# Shaping a minibinder for an aromatic patch with a charged rim

How does a small helical protein cover greasy side chains without stranding the polar groups beside them? That is the problem at this site on haloacid dehalogenase-like hydrolase domain-containing protein 2. Its strands present aromatic rings and backbone groups, while nearby loops carry lysines and aspartates. Burying a ring is generally favorable, but a polar group that loses its water needs a new partner.

Target sequence: MQEISPTRPKAFLVDMDGTLYFKGEPCPGAIEVINYLRQEKYQLRFLTNTTAKTPKMLHAQMQALGFDIYEDEIFNATYACLQYLRSRPRASCHFMVDDAVKAFFKEIPVDDDAPDFVVVGDYGEGFDFHTLNHAFRLLMNGAELIALQKGLYWFSPDGVFLDCGAFVTLLEAAADKTATVMGKPSETFFKIALESLQRSPSEAVVIGDDITSDIVGAQAMGMRSILVKTGKFKPSQLESPVAEPTWVLNSIAELPNMF

Starting binder: MISIDDAVDRILGVFTEFEGSGHEERYFALKADNPGRTSAEVFRALVAEMEEEDQHELRDRMTIEDLADLMRILDAGR

The two are predicted to dock like this:
Amino acid sequence: MQEISPTRPKAFLVDMDGTLYFKGEPCPGAIEVINYLRQEKYQLRFLTNTTAKTPKMLHAQMQALGFDIYEDEIFNATYACLQYLRSRPRASCHFMVDDAVKAFFKEIPVDDDAPDFVVVGDYGEGFDFHTLNHAFRLLMNGAELIALQKGLYWFSPDGVFLDCGAFVTLLEAAADKTATVMGKPSETFFKIALESLQRSPSEAVVIGDDITSDIVGAQAMGMRSILVKTGKFKPSQLESPVAEPTWVLNSIAELPNMF
Amino acid sequence: MISIDDAVDRILGVFTEFEGSGHEERYFALKADNPGRTSAEVFRALVAEMEEEDQHELRDRMTIEDLADLMRILDAGR
């Protein structure tokens, strides 16, 4: 039986790794689909949880692969955080981040004694009792907590190390706060992307290869979603999914058949 | 407490749960290219190549017992 035809979207929020490219190569048909979507006047934003590459680096990489993608359409955690803070132009921050990330936020007012936000990212040896206790007191005095990511640990050939999410969790527990996380599946991350498009959740569709980030995030925002079976997709994701995709495609190449 | 070799095999099993990842195949390729290295040394070389997205996926799938074994592997021989 035919269901009511869905309202056509105005925009797509498109996952990058595993959806457009995988292991450094374009997914079959992905370049052509991006060109098609632009020709059909859909708005596009490209979402990634990677913090290893800036939007400028990702843009250069995508251009080298042949994609018609603009730098300001690419959203990672640091860029999303900057856009979030820009929408609050008088808000001040205390930053617990490495120097390179702090330089990225140099236009943002700093107030280490009475900020509106405590921003936590990768801070390494900067995390100690003194710096954590200071942040705790700022949060108790009304600052809100932002996390650039919430991974609990990371690993390298040198060992397993605590990651910034362990320290964010410490501060959340101590100050009875919930961090605003700047990445998928966070509601705030998707809200920032939608605001940049001037679109409501009902006007956009999320496309990705990962239920736990892309589809969970879309469902939480009330957006329709497409799961693609490329990249790191596993058939077991569909057996007891933590979120239900609206549609499942073998690859993004099938998208023009729907819209 | 299982051996380092057994811990490597078990952690590679966790890695292989994401089909198409290729980590187990890559581990054995590295091992073949480095016949004088221990399992832990080869495993550290695999981790050195690992992309950020793969590391996030693995972290999200690992139990506390998996993490303990990963720590033992990465620390072995140091």
């Amino acid at each position: 039986m035919q269901e009511i035809s869905p309202t056509r979207p105005k925009a797509f929020l498109v996952d990058m790794d595993g959806t457009l490219y995988f292991k450094g190569e374009p997914c079959p048909g992905a370049i052509e689909v991006i060109n098609y979507l632009r020709q059909e006047k859909y708005q596009l934003r490209f979402l990634t949880n990677t913090t290893a590459k800036t939007p400028k680096m990702l843009h250069a990489q995508m251009q080298a692969l042949g994609f018609d993608i603009y730098e300001d359409e690419i959203f990672n955690a640091t860029y999303a955080c900057l856009q979030y803070l820009r929408s609050r132009p008088r808000a001040s921050c205390h930053f617990m981040v490495d120097d390179a990330v702090k330089a990225f936020f140099k236009e943002i007012p700093v107030d280490d004694d009475a900020p509106d936000f405590v921003v936590v990212g990768d801070y390494g040896e900067g995390f100690d009792f003194h710096t954590l206790n200071h942040a705790f007191r700022l949060l108790m005095n009304g600052a809100e907590l932002i996390a650039l990511q919430k991974g609990l640990y990371w690993f390298s050939p040198d060992g397993v190390f605590l990651d910034c999410g362990a320290f964010v969790t410490l501060l959340e527990a101590a100050a009875d706060k919930t961090a605003t996380v700047m990445g998928k599946p966070s509601e705030t991350f998707f809200k920032i992307a939608l605001e940049s498009l001037q679109r409501s959740p009902s006007e956009a569709v999320v496309i990705g290869d990962d239920i736990t980030s892309d589809i969970v995030g879309a469902q939480a925002m009330g957006m329709r979603s497409i799961l693609v079976k490329t990249g790191k997709f596993k058939p077991s994701q569909l057996e007891s999914p933590v979120a239900e995709p609206t549609w499942v495609l073998n690859s993004i190449a099938e998208l023009p058949n729907m819209f | 407490m299982i051996s380092i070799d057994d811990a490597v095999d078990r952690i590679l099993g966790v890695f292989t749960e994401f089909e198409g990842s290729g980590h187990e195949e890559r581990y054995f390729a590295l091992k073949a290219d480095n016949p004088g290295r221990t399992s832990a040394e080869v495993f550290r070389a695999l981790v050195a190549e690992m992309e950020e997205e793969d590391q996030h996926e693995l972290r999200d799938r690992m139990t506390i017992e998996d993490l303990a074994d990963l720590m033992r592997i990465l620390d072995a021989g140091r």

All structures and binding effects described here were computed, not measured. Each variant was built on the running best, initially the starting binder, and compared with it. Changes always refer to binder residues.

## E52->V

E52->V performed about as well as the start in silico. In helix 4, the glutamate had hydrogen-bonded to target T50, T51 and the backbone of A52, whereas valine only grazed A52. Those bonds apparently added little net benefit. The change was not kept.

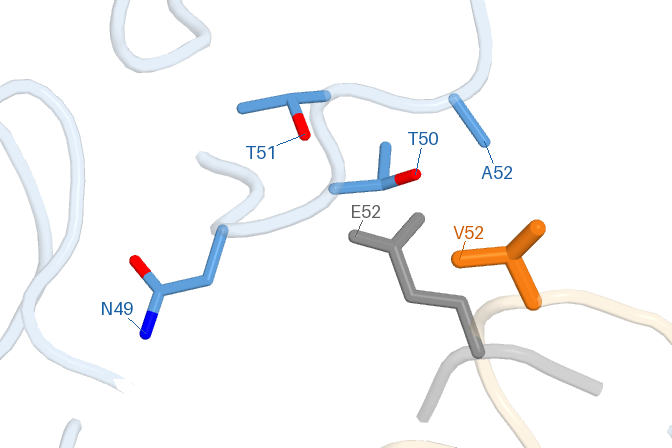
E52->V beside target T50, T51 and A52, with the old side chain gray, the new one orange and target residues blue. In every panel, a dashed line is a polar contact in that particular model; the text follows the consensus of the predictions, so the two can differ.

## L70->F

L70->F also left the prediction about level and was set aside. Like leucine, phenylalanine in helix 5 rested against target F155 and V160. Binder M62 gained contact with F155 while binder M50 lost it, suggesting that the interface accommodated the ring without profiting.

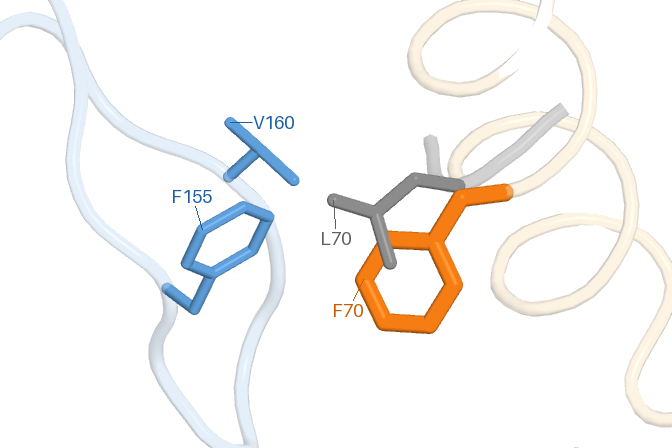
L70->F with target F155 and V160.

## R44->M + D54->Q + L74->S

R44->M + D54->Q + L74->S underperformed the start in silico. Originally, R44 lay against target P157, D54 formed a salt bridge with target K232, and L74 covered target G159. The variant had no reliable bound arrangement, so its new contacts are unknown, and no single change can be blamed.

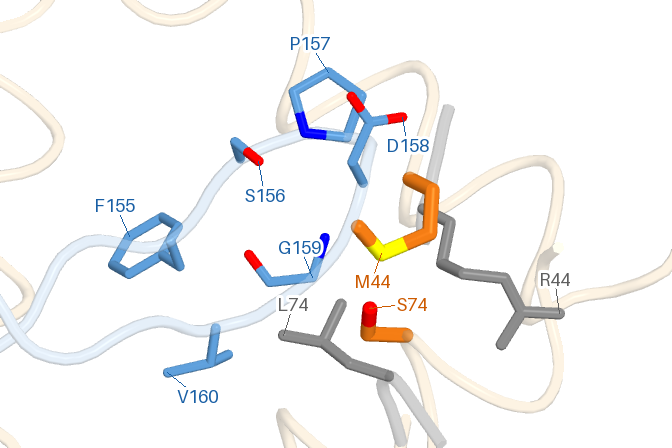
L74->S and R44->M near the target stretch from F155 to V160.

## F18->Q + E53->L + L74->Y

The start outperformed F18->Q + E53->L + L74->Y in silico. F18 had leaned on target K232 and K234, E53 had sat near the like-charged target D17, and L74 had met target G159. Any relief of repulsion may have been outweighed by disturbed packing, but the variant's placement was too uncertain to tell.

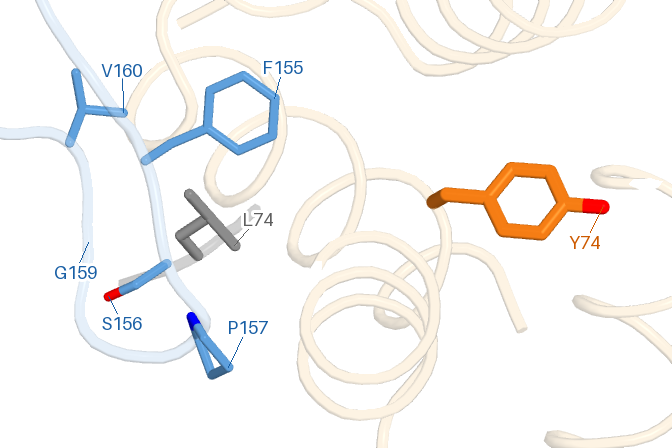
L74->Y, overlaid on the earlier design's pose, near target P157, G159 and V160.

## R44->F

On its own, R44->F underperformed in silico. Arginine in helix 3 had packed against target P157, and with phenylalanine no dependable complex emerged. A flexible, charged side chain may suit this aspartate-bearing target loop better than a rigid ring.

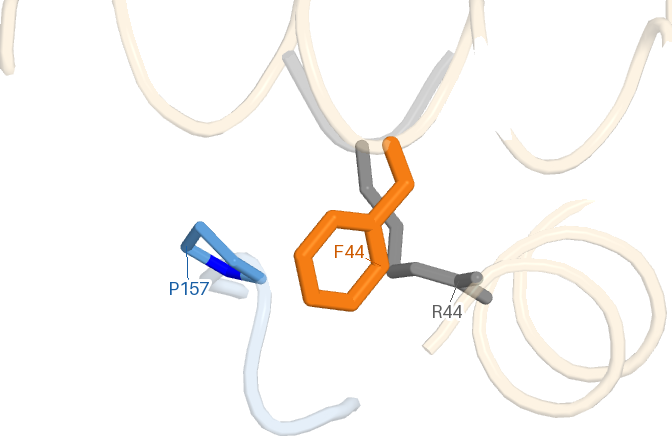
R44->F beside target P157.

## M71->Q

M71->Q outperformed the start by a wide margin in silico and became the running best. Methionine in helix 5 had simply rested against target V160, while glutamine hydrogen-bonded to that residue's backbone. The two side chains have similar reach, so the gain plausibly came from giving the strand backbone an amide partner.

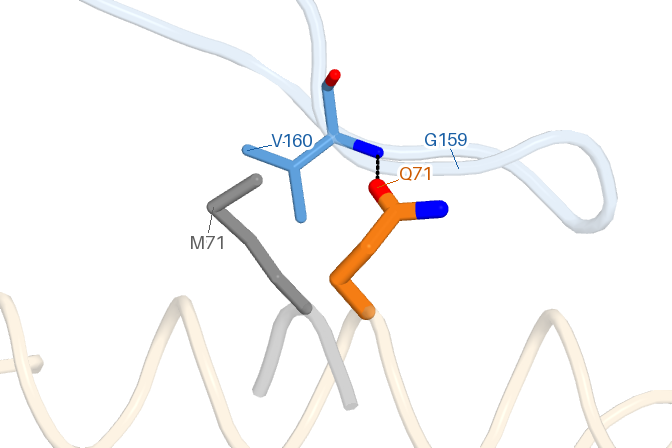
M71->Q with target G159 and V160.

## T16->A

T16->A roughly matched the running best in silico and was not retained. Neither residue, in helix 1, made lasting contact with the target, which fits the neutral result.

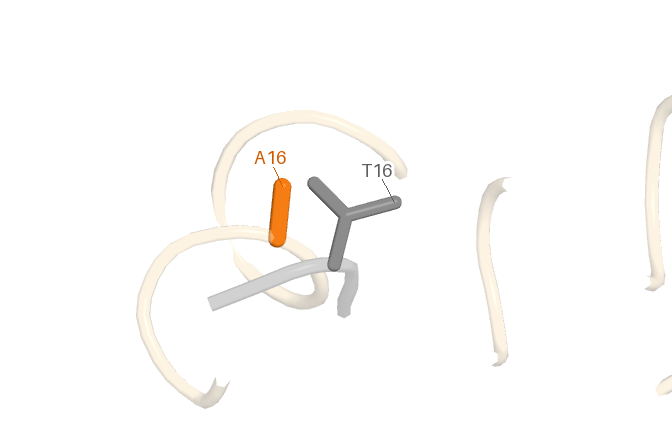
T16->A, with no target residue close enough to show.

## E19->Y + L70->Y

E19->Y + L70->Y underperformed heavily in silico. Loop residue E19 had lacked a steady partner, L70 had covered target F155 and V160, and the variant could not be placed reliably. Since phenylalanine was tolerated at 70 earlier, burying tyrosine's hydroxyl is a possible cause, although E19->Y could also be responsible.

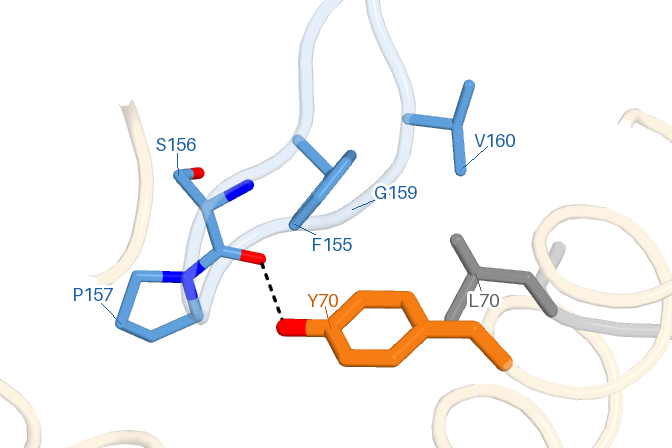
L70->Y near target F155, P157 and V160.

## E52->D + Q55->R + R59->A

Together, E52->D + Q55->R + R59->A outperformed the running best in silico, and all three helix 4 changes were carried forward. Position 52 went from brushing target A52 to brushing target W154. R55 lost glutamine's hydrogen bond to the target F155 backbone but packed against both W154 and F155.

R59 had packed against and hydrogen-bonded to target Y153, and formed a salt bridge with target D163. Alanine gave up the polar bonds and nestled against target Y153, W154 and F155, while binder H56 gained contacts with W154 and D163. A small side chain may let the helix fit the rings more closely, though no change was tested alone.

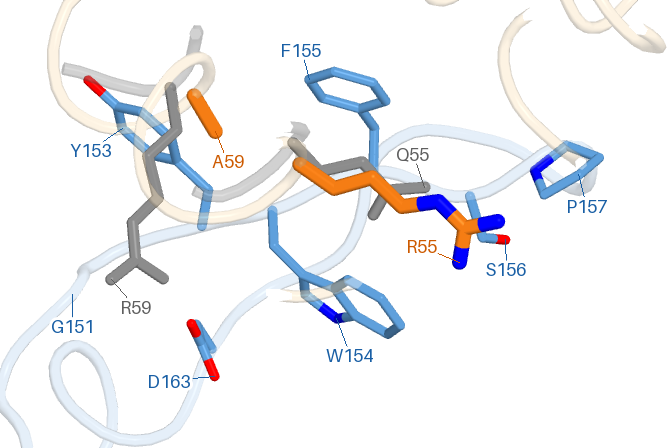
R59->A and Q55->R with target Y153, W154, F155 and D163.

## T16->Y + R55->Y + L74->P

In silico, T16->Y + R55->Y + L74->P greatly underperformed the new running best. T16 had grazed target K234, R55 had lain on target W154 and F155, and L74 on target P157 and G159. No trustworthy pose remained. Proline lacks the backbone NH that helices rely on and may have distorted helix 5, but either tyrosine could have contributed.

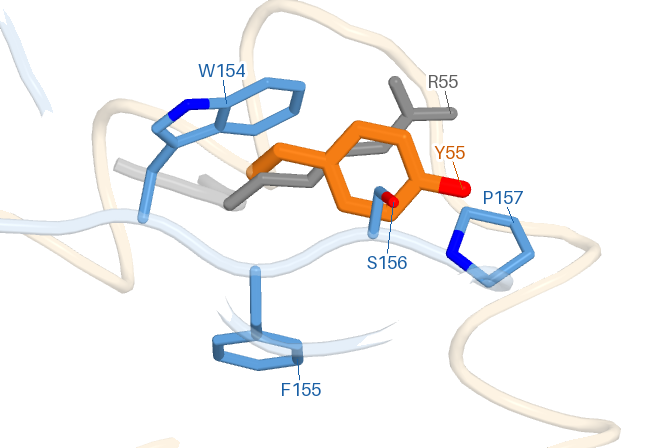
R55->Y beside target W154 and F155.

## M62->F + L70->E

M62->F + L70->E also underperformed by a large margin in silico. Loop residue 62 kept its backbone hydrogen bond to target Y153 and added packing against target F155. Glutamate at 70 still met F155 but lost leucine's contact with target V160. Placing a charge against this hydrophobic surface seems the likelier cost, though the pair was not separated.

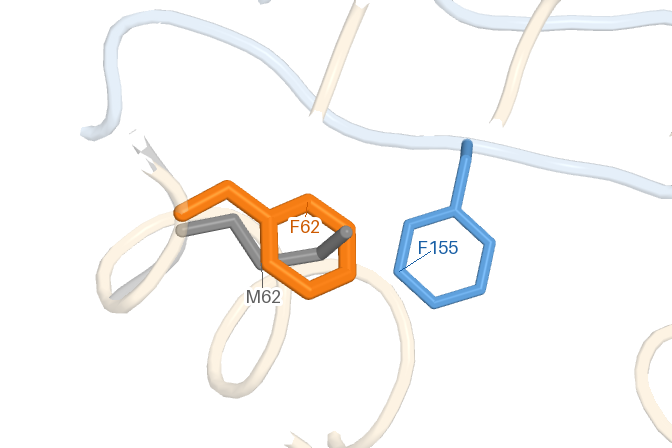
M62->F next to target F155.

## D54->G

D54->G made little difference in silico and was not kept. Neither residue held a steady target contact. Elsewhere, binder E53 gained a hydrogen bond to target T50 while binder R55 left target W154, among shifts that may have offset one another.

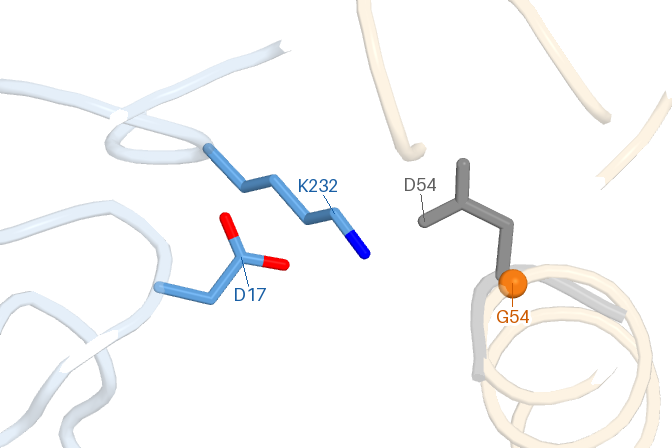
D54->G near target D17 and K232.

## A48->S + H56->M

A48->S + H56->M came out about even in silico, so the running best stood. Position 48 skimmed target P157 either way. H56 had packed against target W154 and hydrogen-bonded to target D163, whereas methionine touched them only lightly. The contacts do not explain why that loss was tolerated.

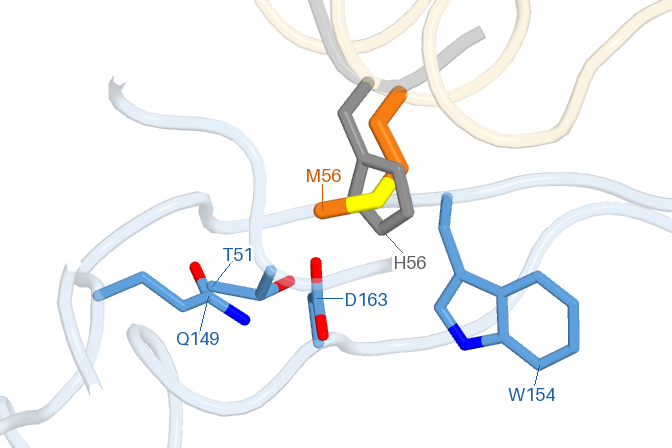
H56->M among target Q149, W154 and D163.

## F18->L + R55->Q

F18->L + R55->Q outperformed the running best in silico and replaced it. Position 18 was marginal before and after, with leucine just reaching target K234. Glutamine, the starting residue at 55, gave up arginine's contact with target W154, stayed against target F155 and formed a backbone-to-backbone hydrogen bond with it.

Binder D60 also gained hydrogen bonds to the backbone of target L152 and Y153. Better pairing between helix 4 and the target backbone is a reasonable explanation, but the credit belongs to the two changes jointly.

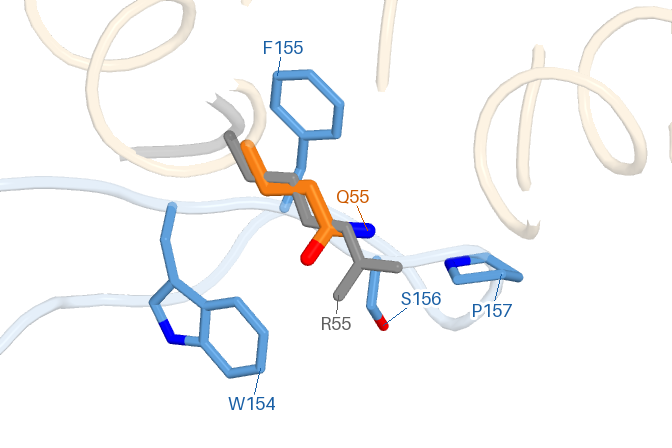
R55->Q alongside target W154, F155 and S156.

## E19->P + D60->P + L67->F

The running best far outperformed E19->P + D60->P + L67->F in silico. P19 traded salt bridges with target K23 and K232 for packing against target K234. P60 lost the bonds to the backbone of target L152 and Y153, while F67 kept leucine's contacts and added target F155. Binder H56 and L58 lost packing too, suggesting that proline unsettled helix 4, although the effects cannot be separated.

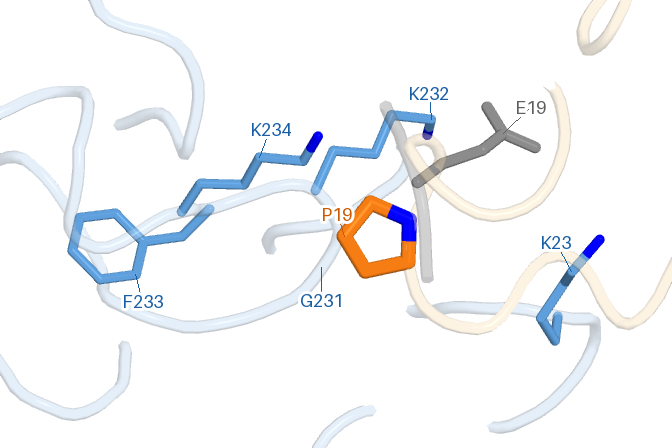
E19->P near target K23, K232 and K234.

## T16->A

Applied to the updated running best, T16->A was again neutral in silico and was not adopted. T16 now had a hydrogen bond from its backbone to target K234, which alanine only grazed. That bond appeared dispensable.

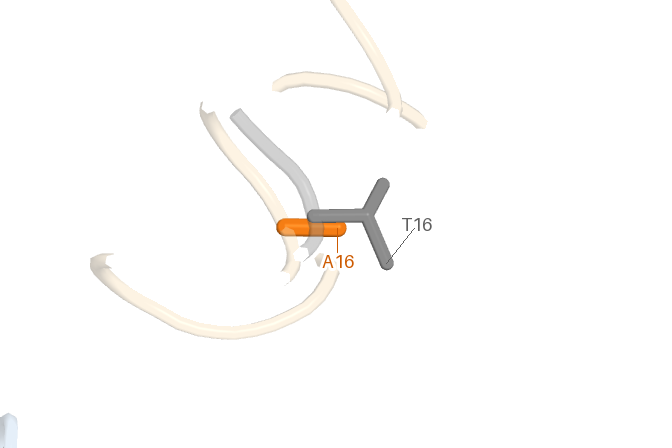
T16->A, with no target residue within drawing range.

## D52->I

D52->I performed on a par with the running best in silico and was left out. Both residues made only glancing contact with target A52. As with valine earlier, the position seemed indifferent to losing its charge.

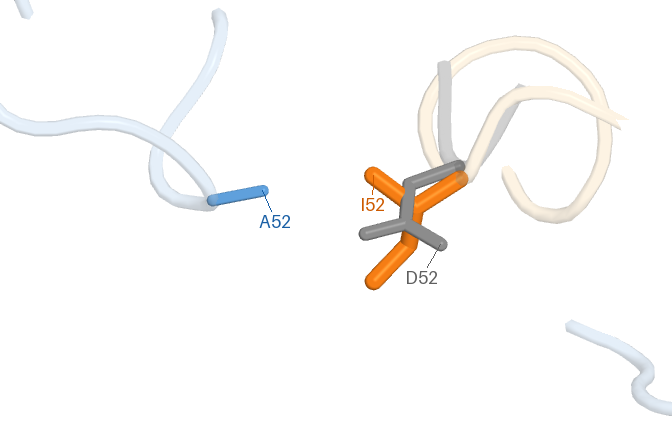
D52->I beside target A52.

## The overall best: F18->L + E52->D + R59->A + M71->Q

The best design carried these four changes and far outperformed the start in silico, with a confidently predicted interface.

Final sequence: MISIDDAVDRILGVFTELEGSGHEERYFALKADNPGRTSAEVFRALVAEMEDEDQHELADRMTIEDLADLQRILDAGR

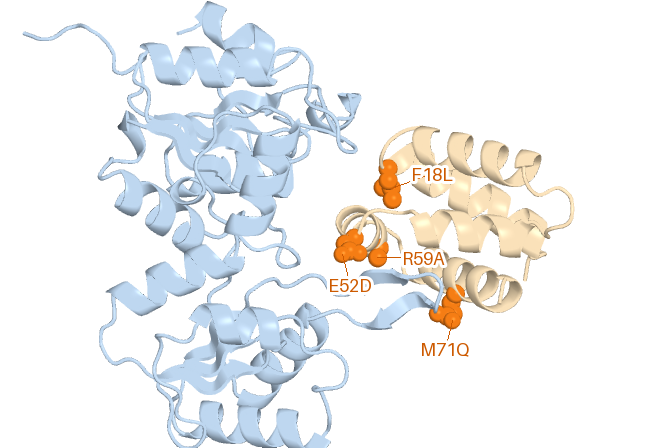
The whole final complex, with the target pale blue, the binder pale orange and side chains that differ from the start as orange spheres.

## What this target wants from a binder

The predictions favor hydrophobic cover over target Y153, W154, F155 and V160, supplied by binder residues including V47, L58, A59, L67 and L70. Position 70 accepted leucine or phenylalanine. A small residue at 59 appears to suit the rings, although it arrived with other changes.

They also favor polar partners for the target backbone. Glutamine at 71, bonded to target V160, has the clearest support, and binder Q55 and D60 follow the same pattern. Arginine at 44 looks worth keeping: in the final model it met target P157 and formed a salt bridge with target D158. Binder positions 16, 48, 52, 54 and 56 tolerated the substitutions that came out level.

The predictions disfavor phenylalanine at 44. With less certainty, since these changes came in groups, they also argue against glutamate or tyrosine at 70, replacing leucine at 74, and putting proline in the helices that face the target.